# Designing a nanobody against CDP-6-deoxy-L-threo-D-glycero-4-hexulose-3-dehydrase reductase

The target, from Hyphomicrobiales: MTMTDESMSRETMDAPAMATVRFEPDGVEVVMEPDETILEAGLRAGIAIPCSCCEGMCGTCRMQKLSGEVDMQQNGALFDDEVEAGEILACCSRPLGAVVVRLP

The starting nanobody, numbered sequentially along the chain: QVQLVESGGGLVQPGGSLRLSCAASGSTSSIRLEGWYRQAPGEQRESVASMSRYGGTVYADSVKGRFTISRDNAKNTVALQMNSLKPEDTAVYYCHALTREGGRLHEYWGQGTQVTVSS

This is the structural model for those sequences.
Amino acid sequence: MTMTDESMSRETMDAPAMATVRFEPDGVEVVMEPDETILEAGLRAGIAIPCSCCEGMCGTCRMQKLSGEVDMQQNGALFDDEVEAGEILACCSRPLGAVVVRLP
Amino acid sequence: QVQLVESGGGLVQPGGSLRLSCAASGSTSSIRLEGWYRQAPGEQRESVASMSRYGGTVYADSVKGRFTISRDNAKNTVALQMNSLKPEDTAVYYCHALTREGGRLHEYWGQGTQVTVSS
């Protein structure tokens, strides 16, 4: 398990920050449930998202992050330059706040 | 592994009701999402209703107010109560489950059950 430095914080929690994902171009917005990935949220909302390996290895759930930040625990399906260009894997990405993604 | 078995399909007149049931067995504690999809001849399979492990439900716009998804945790079953049925609801209905074990997501589908609403 690999976590970002931000996810290791245990400081003040006045109210739980609400993580959300919006799927473009349809404009469907989903409030994240605990420990839910973007793939799970999309499928719950009825959005077809392909996933072959669903472990971050094959890349079939890749999509473009248009805004926001995610915690992505991938297993090699994306090269560093792809991640820098905003690609994410829905099957192993969890929003850290409000995130917008574009379906392929 | 999860196995899904649907029941409850059939022929009904417009305005009628049916209740579909989906029994899940196997590694059911790993289920994160359950739901119903449907596919009419010549059309793509579409989501009808879903329920997360936290009880959150989502419905397709075309069925809101008419269909209700529910869960019986003691029996590991998920049901779809379909009221005010229309000919447009005619399709094969599939039970769907999404599991997560050790970071791996898996999808499971039932065999499908035919629902026919005659006009």
């Amino acid at each position: 398990m690999t976590m970002t430095d931000e996810s290791m914080s245990r400081e003040t929690m006045d109210a739980p920050a609400m993580a959300t994902v919006r799927f473009e171009p349809d404009g469907v917005e989903v409030v994240m449930e605990p420990d839910e990935t973007i793939l799970e949220a999309g499928l719950r909302a009825g959005i077809a998202i392909p996933c072959s390996c669903c472990e971050g290895m094959c890349g079939t759930c890749r999509m473009q992050k248009l805004s926001g930040e995610v915690d992505m625990q991938q297993n090699g399906a994306l090269f560093d330059d792809e991640v820098e260009a905003g690609e994410i894997l829905a099957c192993c990405s969890r929003p850290l706040g409000a995130v917008v993604v574009r379906l392929p | 592994q999860v196995q899904l078995v649907e029941s409850g399909g059939g022929l009904v007149q417009p305005g009628g009701s049916l209740r579909l049931s989906c029994a899940a067995s196997g590694s059911t504690s790993s289920i994160r999402l359950e739901g119903w999809y449907r596919q009419a001849p010549g059309e793509q399979r579409e989501s009808v209703a879903s329920m997360s492990r936290y009880g959150g439900t989502v419905y397709a716009d075309s069925v809101k107010g008419r269909f209700t998804i529910s869960r019986d945790n003691a029996k590991n079953t998920v049901a779809l109560q379909m009221n005010s049925l229309k000919p447009e609801d005619t399709a094969v209905y599939y039970c769907h489950a999404l599991t997560r074990e050790g970071g791996r997501l898996h999808e499971y589908w039932g065999q499908g059950t035919q629902v026919t609403v005659s006009s």

All structures and changes in binding described here are computed predictions, not measurements.

## CDR2 and its surroundings

Round 1 tries S50K/Y54R in the binder's CDR2. S50 rests against the target's R44 and hydrogen-bonds to its backbone, while Y54 lies against the target's E33 and P34. Predicted binding is weaker, and the variant has no reliable docking position. Lysine may be repelled by R44, or arginine may be a poor replacement for the ring, but the two effects cannot be separated.

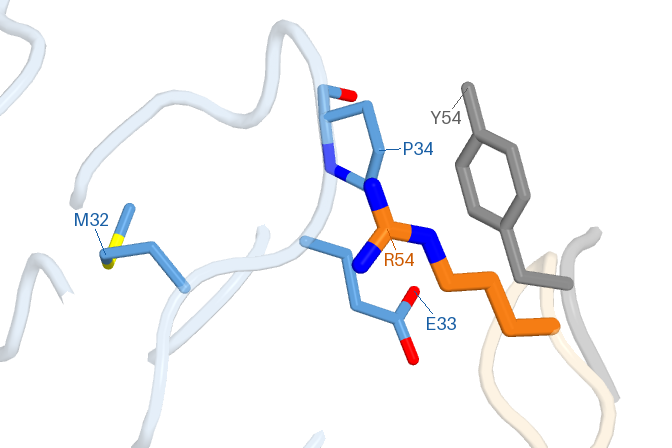
Y54R overlaid on the parent's pose near target M32, E33 and P34, with the old side chain gray, the new one orange and target residues blue. In every panel, a dashed line is a polar contact in that particular model; the text goes by what most predictions agree on, which may be fewer bonds.

Round 2 makes L33F/S52D. The binder's L33, in CDR1, touches target L43 and R44, and its S52 hydrogen-bonds to target E33. The pair weakens predicted binding and leaves the placement uncertain. Aspartate beside a glutamate could bring charge repulsion, though this round does not isolate either substitution.

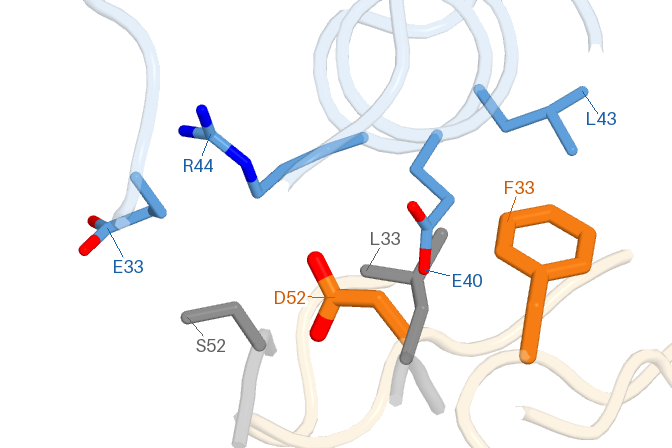
L33F/S52D with target E33, E40, L43 and R44.

In round 3, Y54N alone replaces the ring lying on target E33 and P34. Binding is predicted to be weaker, with no convincing complex. Aromatic rings pack well against proline, and a small amide probably cannot cover the same surface.

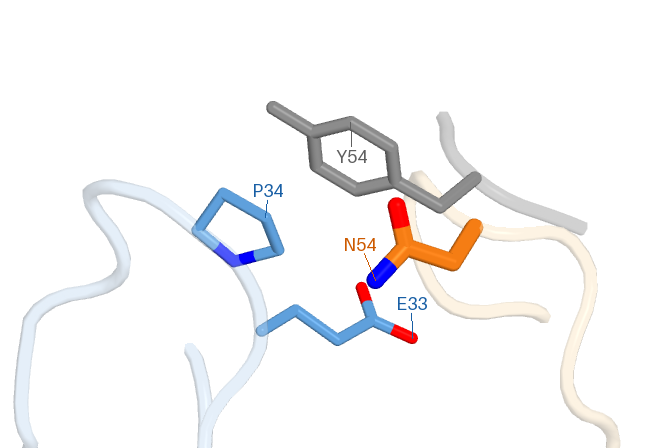
Y54N overlaid on the parent's pose, beside target E33 and P34.

Round 4 combines Y54M, at the same contact, with G103E in CDR3, where the glycine only grazes target C54 and E55. Predicted binding weakens and the docking is unresolved. Methionine is hydrophobic but lacks a flat face, and the new glutamate may sit too near target E55. Either could be responsible.

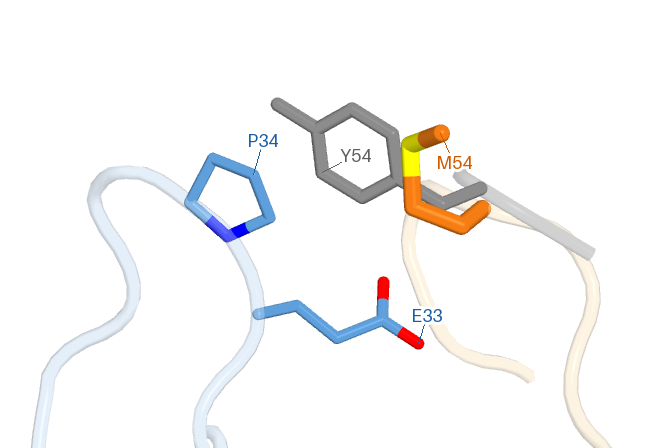
Y54M beside target E33 and P34.

Round 5, S52R, exchanges the serine bonded to target E33 for a long, positive side chain. The result is weaker predicted binding and no dependable pose. A salt bridge looks possible on paper, but arginine may not fit, and target R44 is also nearby.

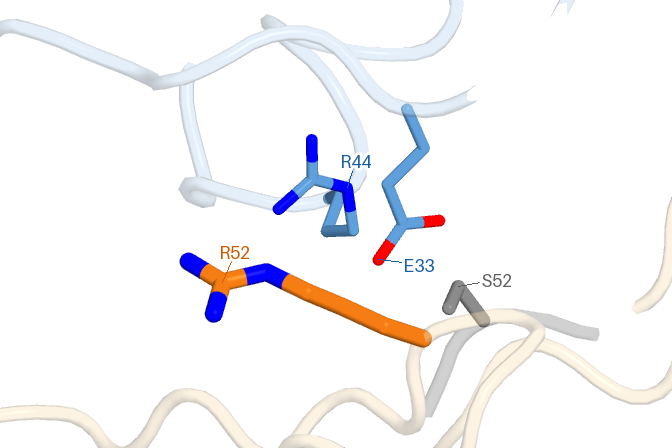
S52R overlaid on the parent's pose, near target E33 and R44.

Round 6 replaces that serine with a branched hydrocarbon, S52I. Predicted binding is again weaker, without a clear placement. Isoleucine cannot make serine's hydrogen bond to target E33, and its bulk may crowd the site.

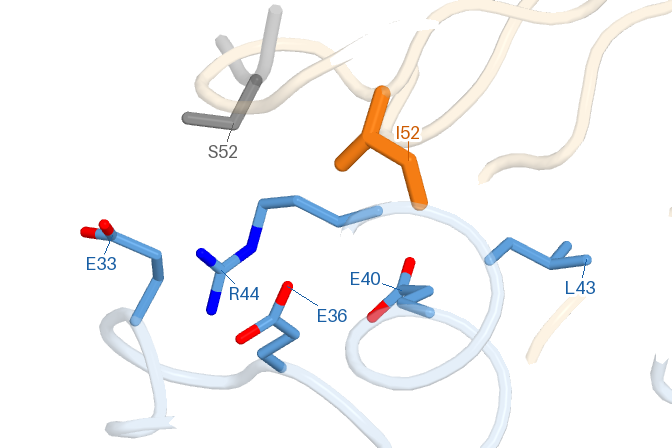
S52I with target E33, E36, E40, L43 and R44.

Round 7 tests Y54E at the contact with target E33 and P34. This variant has weaker predicted binding and no settled orientation. Losing the ring is the likely common thread at this position, perhaps compounded here by repulsion from E33.

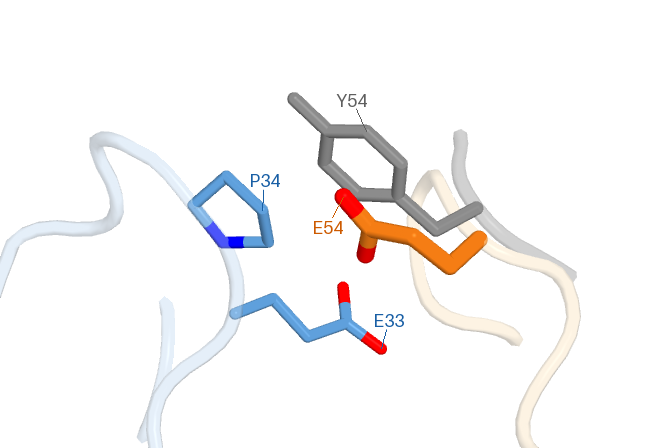
Y54E overlaid on the parent's pose, beside target E33 and P34.

## CDR3 against the target's helix

Round 8 makes L98G/E107D. The binder's L98 sits against E40 and L43 on a target helix, and its E107 just brushes L43. Predicted binding is weaker, and no trustworthy complex emerges. Removing leucine's nonpolar surface seems more consequential than shortening a peripheral acid, but neither is tested alone.

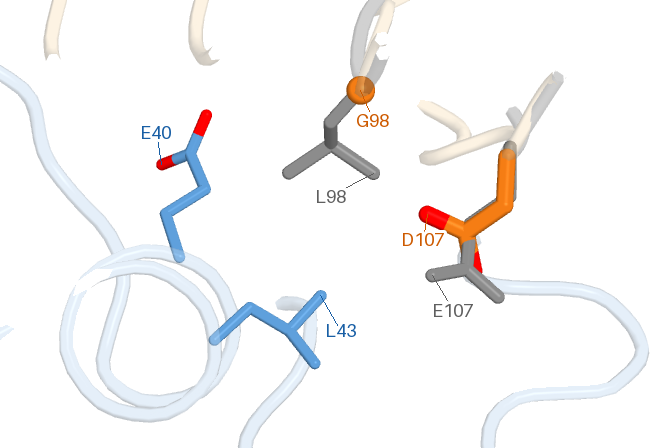
L98G/E107D overlaid on the parent's pose, near target E40 and L43.

Round 9, L105G, removes a side chain that touches target L39, E40, C54 and C91. The binding prediction is weaker and the pose uncertain. Glycine offers no side chain for packing and may also leave CDR3 too flexible.

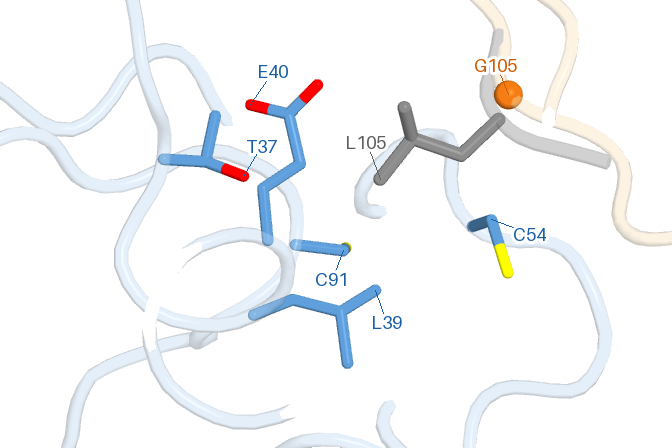
L105G overlaid on the parent's pose, with target T37, L39, E40, C54 and C91.

## Around the target's E33 and R44

Round 10 tries S52G, removing the hydroxyl that bonds to target E33. Predicted binding is stronger, and this becomes the parent sequence. G52 itself makes only light contact with target E33 and R44, but the backbones of the binder's R53, Y54 and G55 now hydrogen-bond to E33. Glycine probably gives the loop the room or flexibility to cradle the carboxylate, which would also explain why larger residues fare poorly here.

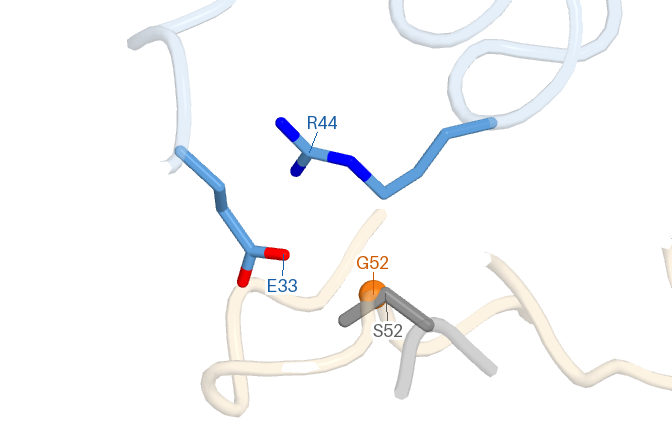
S52G with target E33 and R44.

Round 11 makes Y54H/R100Y. In the parent sequence, Y54 still lies on target E33 and P34. R100, in CDR3, forms salt bridges with target D35 and E40 and bonds to the backbone of D35, although it is also near the target's positive R94. Predicted binding is much weaker, with no credible docking. Tyrosine cannot replace those salt bridges, and histidine's smaller ring may add to the loss.

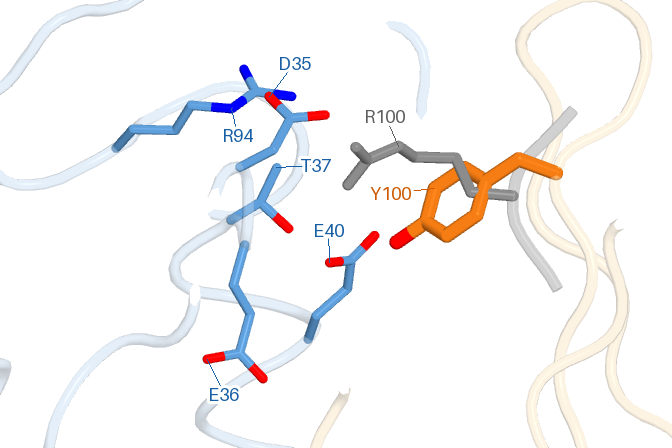
R100Y overlaid on the parent's pose, with target D35, E36, T37, E40 and R94.

In round 12, L33R changes the binder's leucine against target L43 and R44. Predicted binding becomes far weaker and the placement unreliable. The likely problem is a positive charge on a nonpolar patch, next to another arginine.

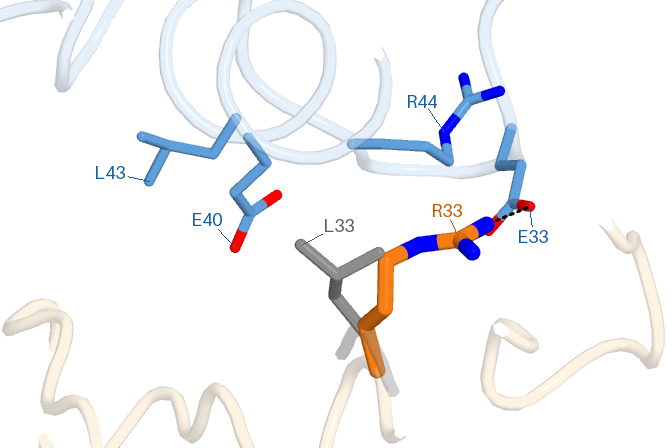
L33R with target E33, E40, L43 and R44.

Round 13, G52A, adds a methyl group where the binder's glycine skims target E33 and R44. Binding is predicted to be weaker, and the pose is in doubt. Even this small side chain may obstruct the loop's approach or restrict the backbone shape it needs.

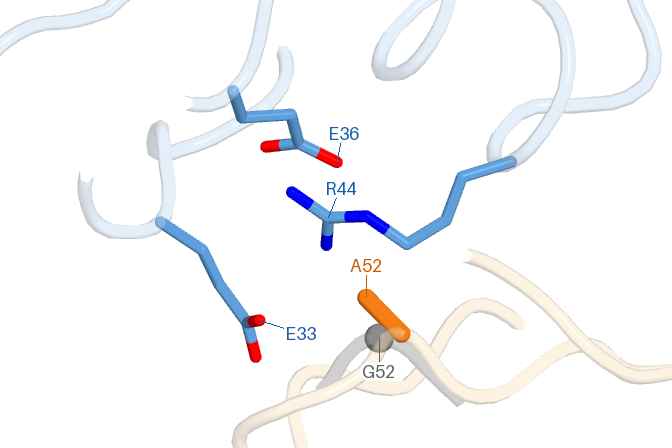
G52A with target E33, E36 and R44.

Round 14 pairs L33F with G56A. The binder's L33 contacts target L43 and R44, while its G56 makes backbone hydrogen bonds to target E33 and R44. Predicted binding is much stronger, and both substitutions join G52 in the parent sequence.

F33 keeps leucine's partners. A56 retains the bond to target E33 and now packs against it, but gives up the bond to R44. Some packing also disappears: binder R32 on target E40, binder V58 on target R44, and binder L105 on target C54. The contacts alone do not explain so large a gain. A broader ring and a stiffer CDR2 could each help, and neither can take sole credit. The result does suggest that S52D was the liability in round 2.

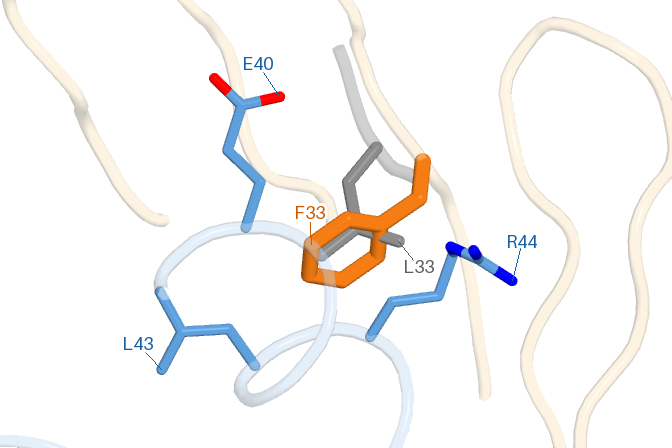
L33F with target E40, L43 and R44.

Round 15 tries F33R/Y54P, replacing the binder's rings on target L43 and R44 and on target E33 and P34. Predicted binding is far weaker, with no well-defined complex. Arginine at binder position 33 was already unfavorable alone. Proline also lacks the backbone NH that position 54 presumably offers to target E33.

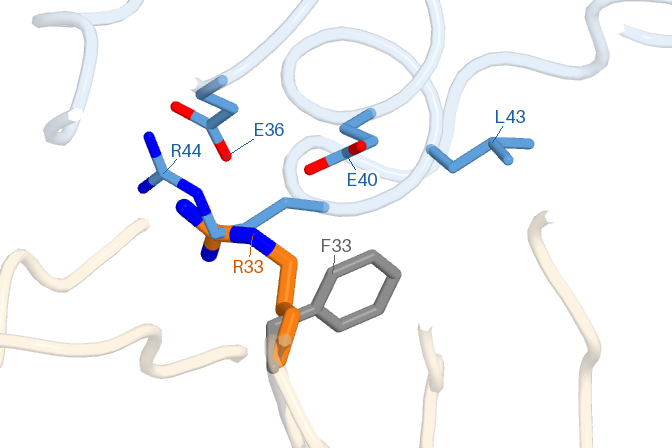
F33R overlaid on the parent's pose, with target E36, E40, L43 and R44.

Round 16 makes R32Y/A56N. The binder's R32 forms a salt bridge with target E40 and bonds to the backbone of target P34 and D35, while its A56 sits against target E33. The pair gives much weaker predicted binding and no reliable orientation. Tyrosine probably cannot reproduce arginine's polar network, and asparagine may crowd the CDR2 turn, though their shares are unknown.

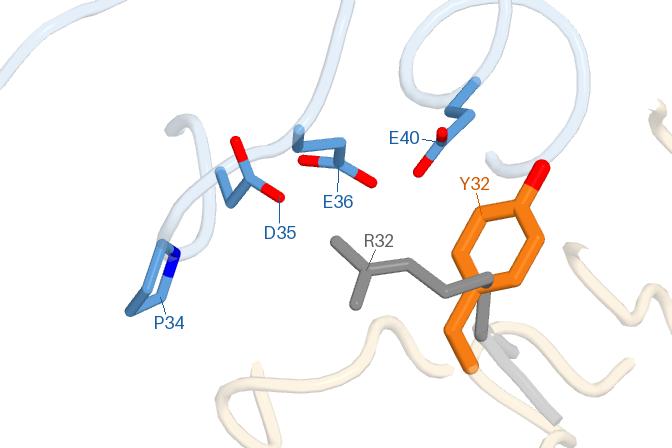
R32Y overlaid on the parent's pose, with target P34, D35, E36 and E40.

Round 17, S50N/G52L, enlarges both the serine bonded to the backbone of target R44 and the glycine near target E33. Predicted binding is much weaker and the docking inconclusive. Leucine fits the pattern of side chains being unwelcome at binder position 52, so little can be concluded about N50.

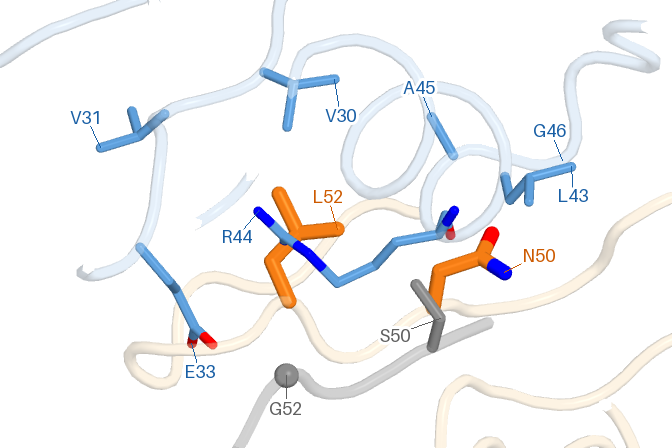
S50N/G52L overlaid on the parent's pose, with target V30, V31, E33, L43, R44, A45 and G46.

## CDR3 near the target's D35 and L39

Round 18, R100G, removes the binder's arginine that bridges target D35 and E40. Predicted binding is weaker. G100 makes no lasting contact, and the binder's R32 also loses its bonds to the backbone of target P34 and D35. R100 therefore seems to help position its CDR1 neighbor, and its benefits appear to outweigh any repulsion from target R94.

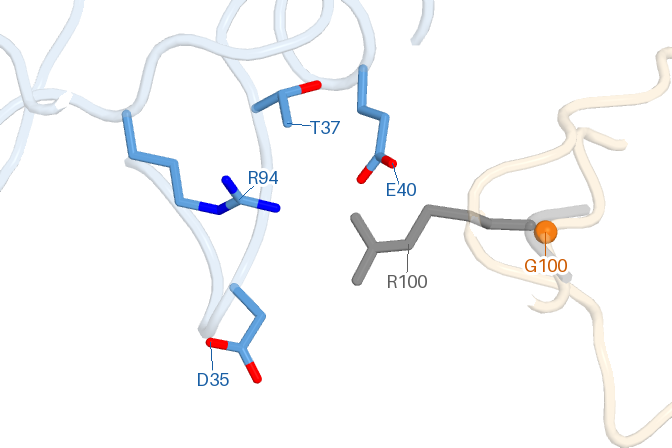
R100G with target D35, T37, E40 and R94.

Round 19, L105A, shortens a leucine that now packs only against target L39. Predicted binding is essentially unchanged, and the parent sequence keeps L105. A105 makes a backbone-to-backbone hydrogen bond with target C54, and the binder's R104 bonds to the backbone of target C53. Binder R32 and F33 gain packing on target E40, while binder L98 loses contact with target L43. These shifts may offset the smaller side chain. Glycine's poorer showing in round 9 could reflect its flexibility or the different parent.

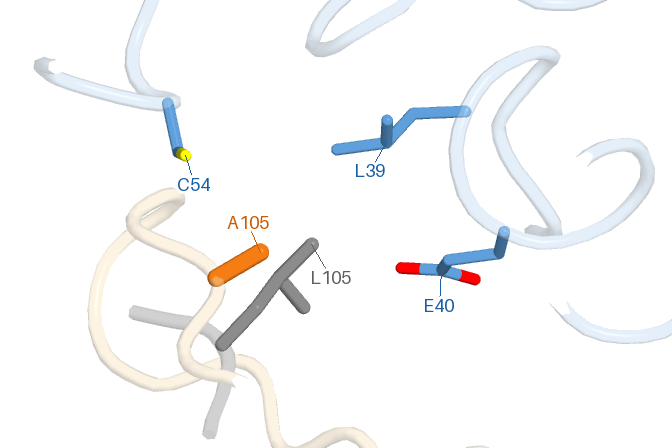
L105A with target L39, E40 and C54.

## The whole interface

The best design comes from round 14 and carries L33F/S52G/G56A: QVQLVESGGGLVQPGGSLRLSCAASGSTSSIRFEGWYRQAPGEQRESVASMGRYGATVYADSVKGRFTISRDNAKNTVALQMNSLKPEDTAVYYCHALTREGGRLHEYWGQGTQVTVSS

Its predicted binding is much stronger than that of the starting nanobody, though confidence in the modelled interface is only moderate.

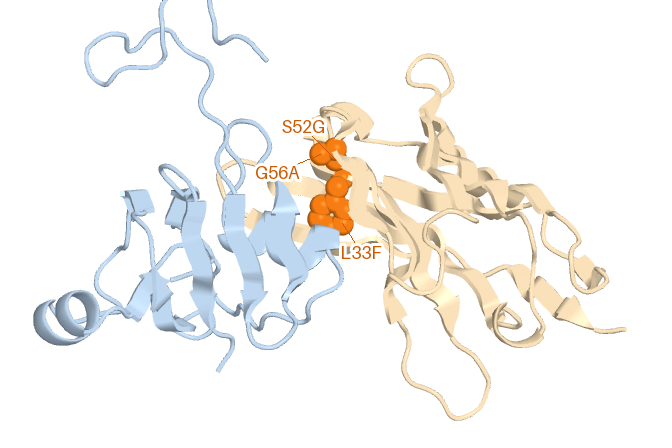
The final complex, with the target pale blue, the binder pale orange and the side chains that differ from the start as orange spheres.

The predictions favor a binder that meets the target's acidic residues in two ways. Target E33 is held by the backbone of binder residues 53 to 56, with glycine at 52 and, in the best design, alanine at 56. Target D35 and E40 are served by the binder's arginines at 32 and 100, with the clearest evidence for R100.

Around these polar anchors, the predictions favor nonpolar packing: phenylalanine at binder position 33 against target L43 and R44, tyrosine at 54 against target E33 and P34, and probably leucine at 98 against the helix. Serine at 50 reaches the backbone of target R44, though it is never varied alone, and position 105 accepts leucine or alanine. They argue against any side chain at binder position 52, arginine at 33, replacing Y54 or either anchoring arginine, and glycine at the CDR3 packing positions.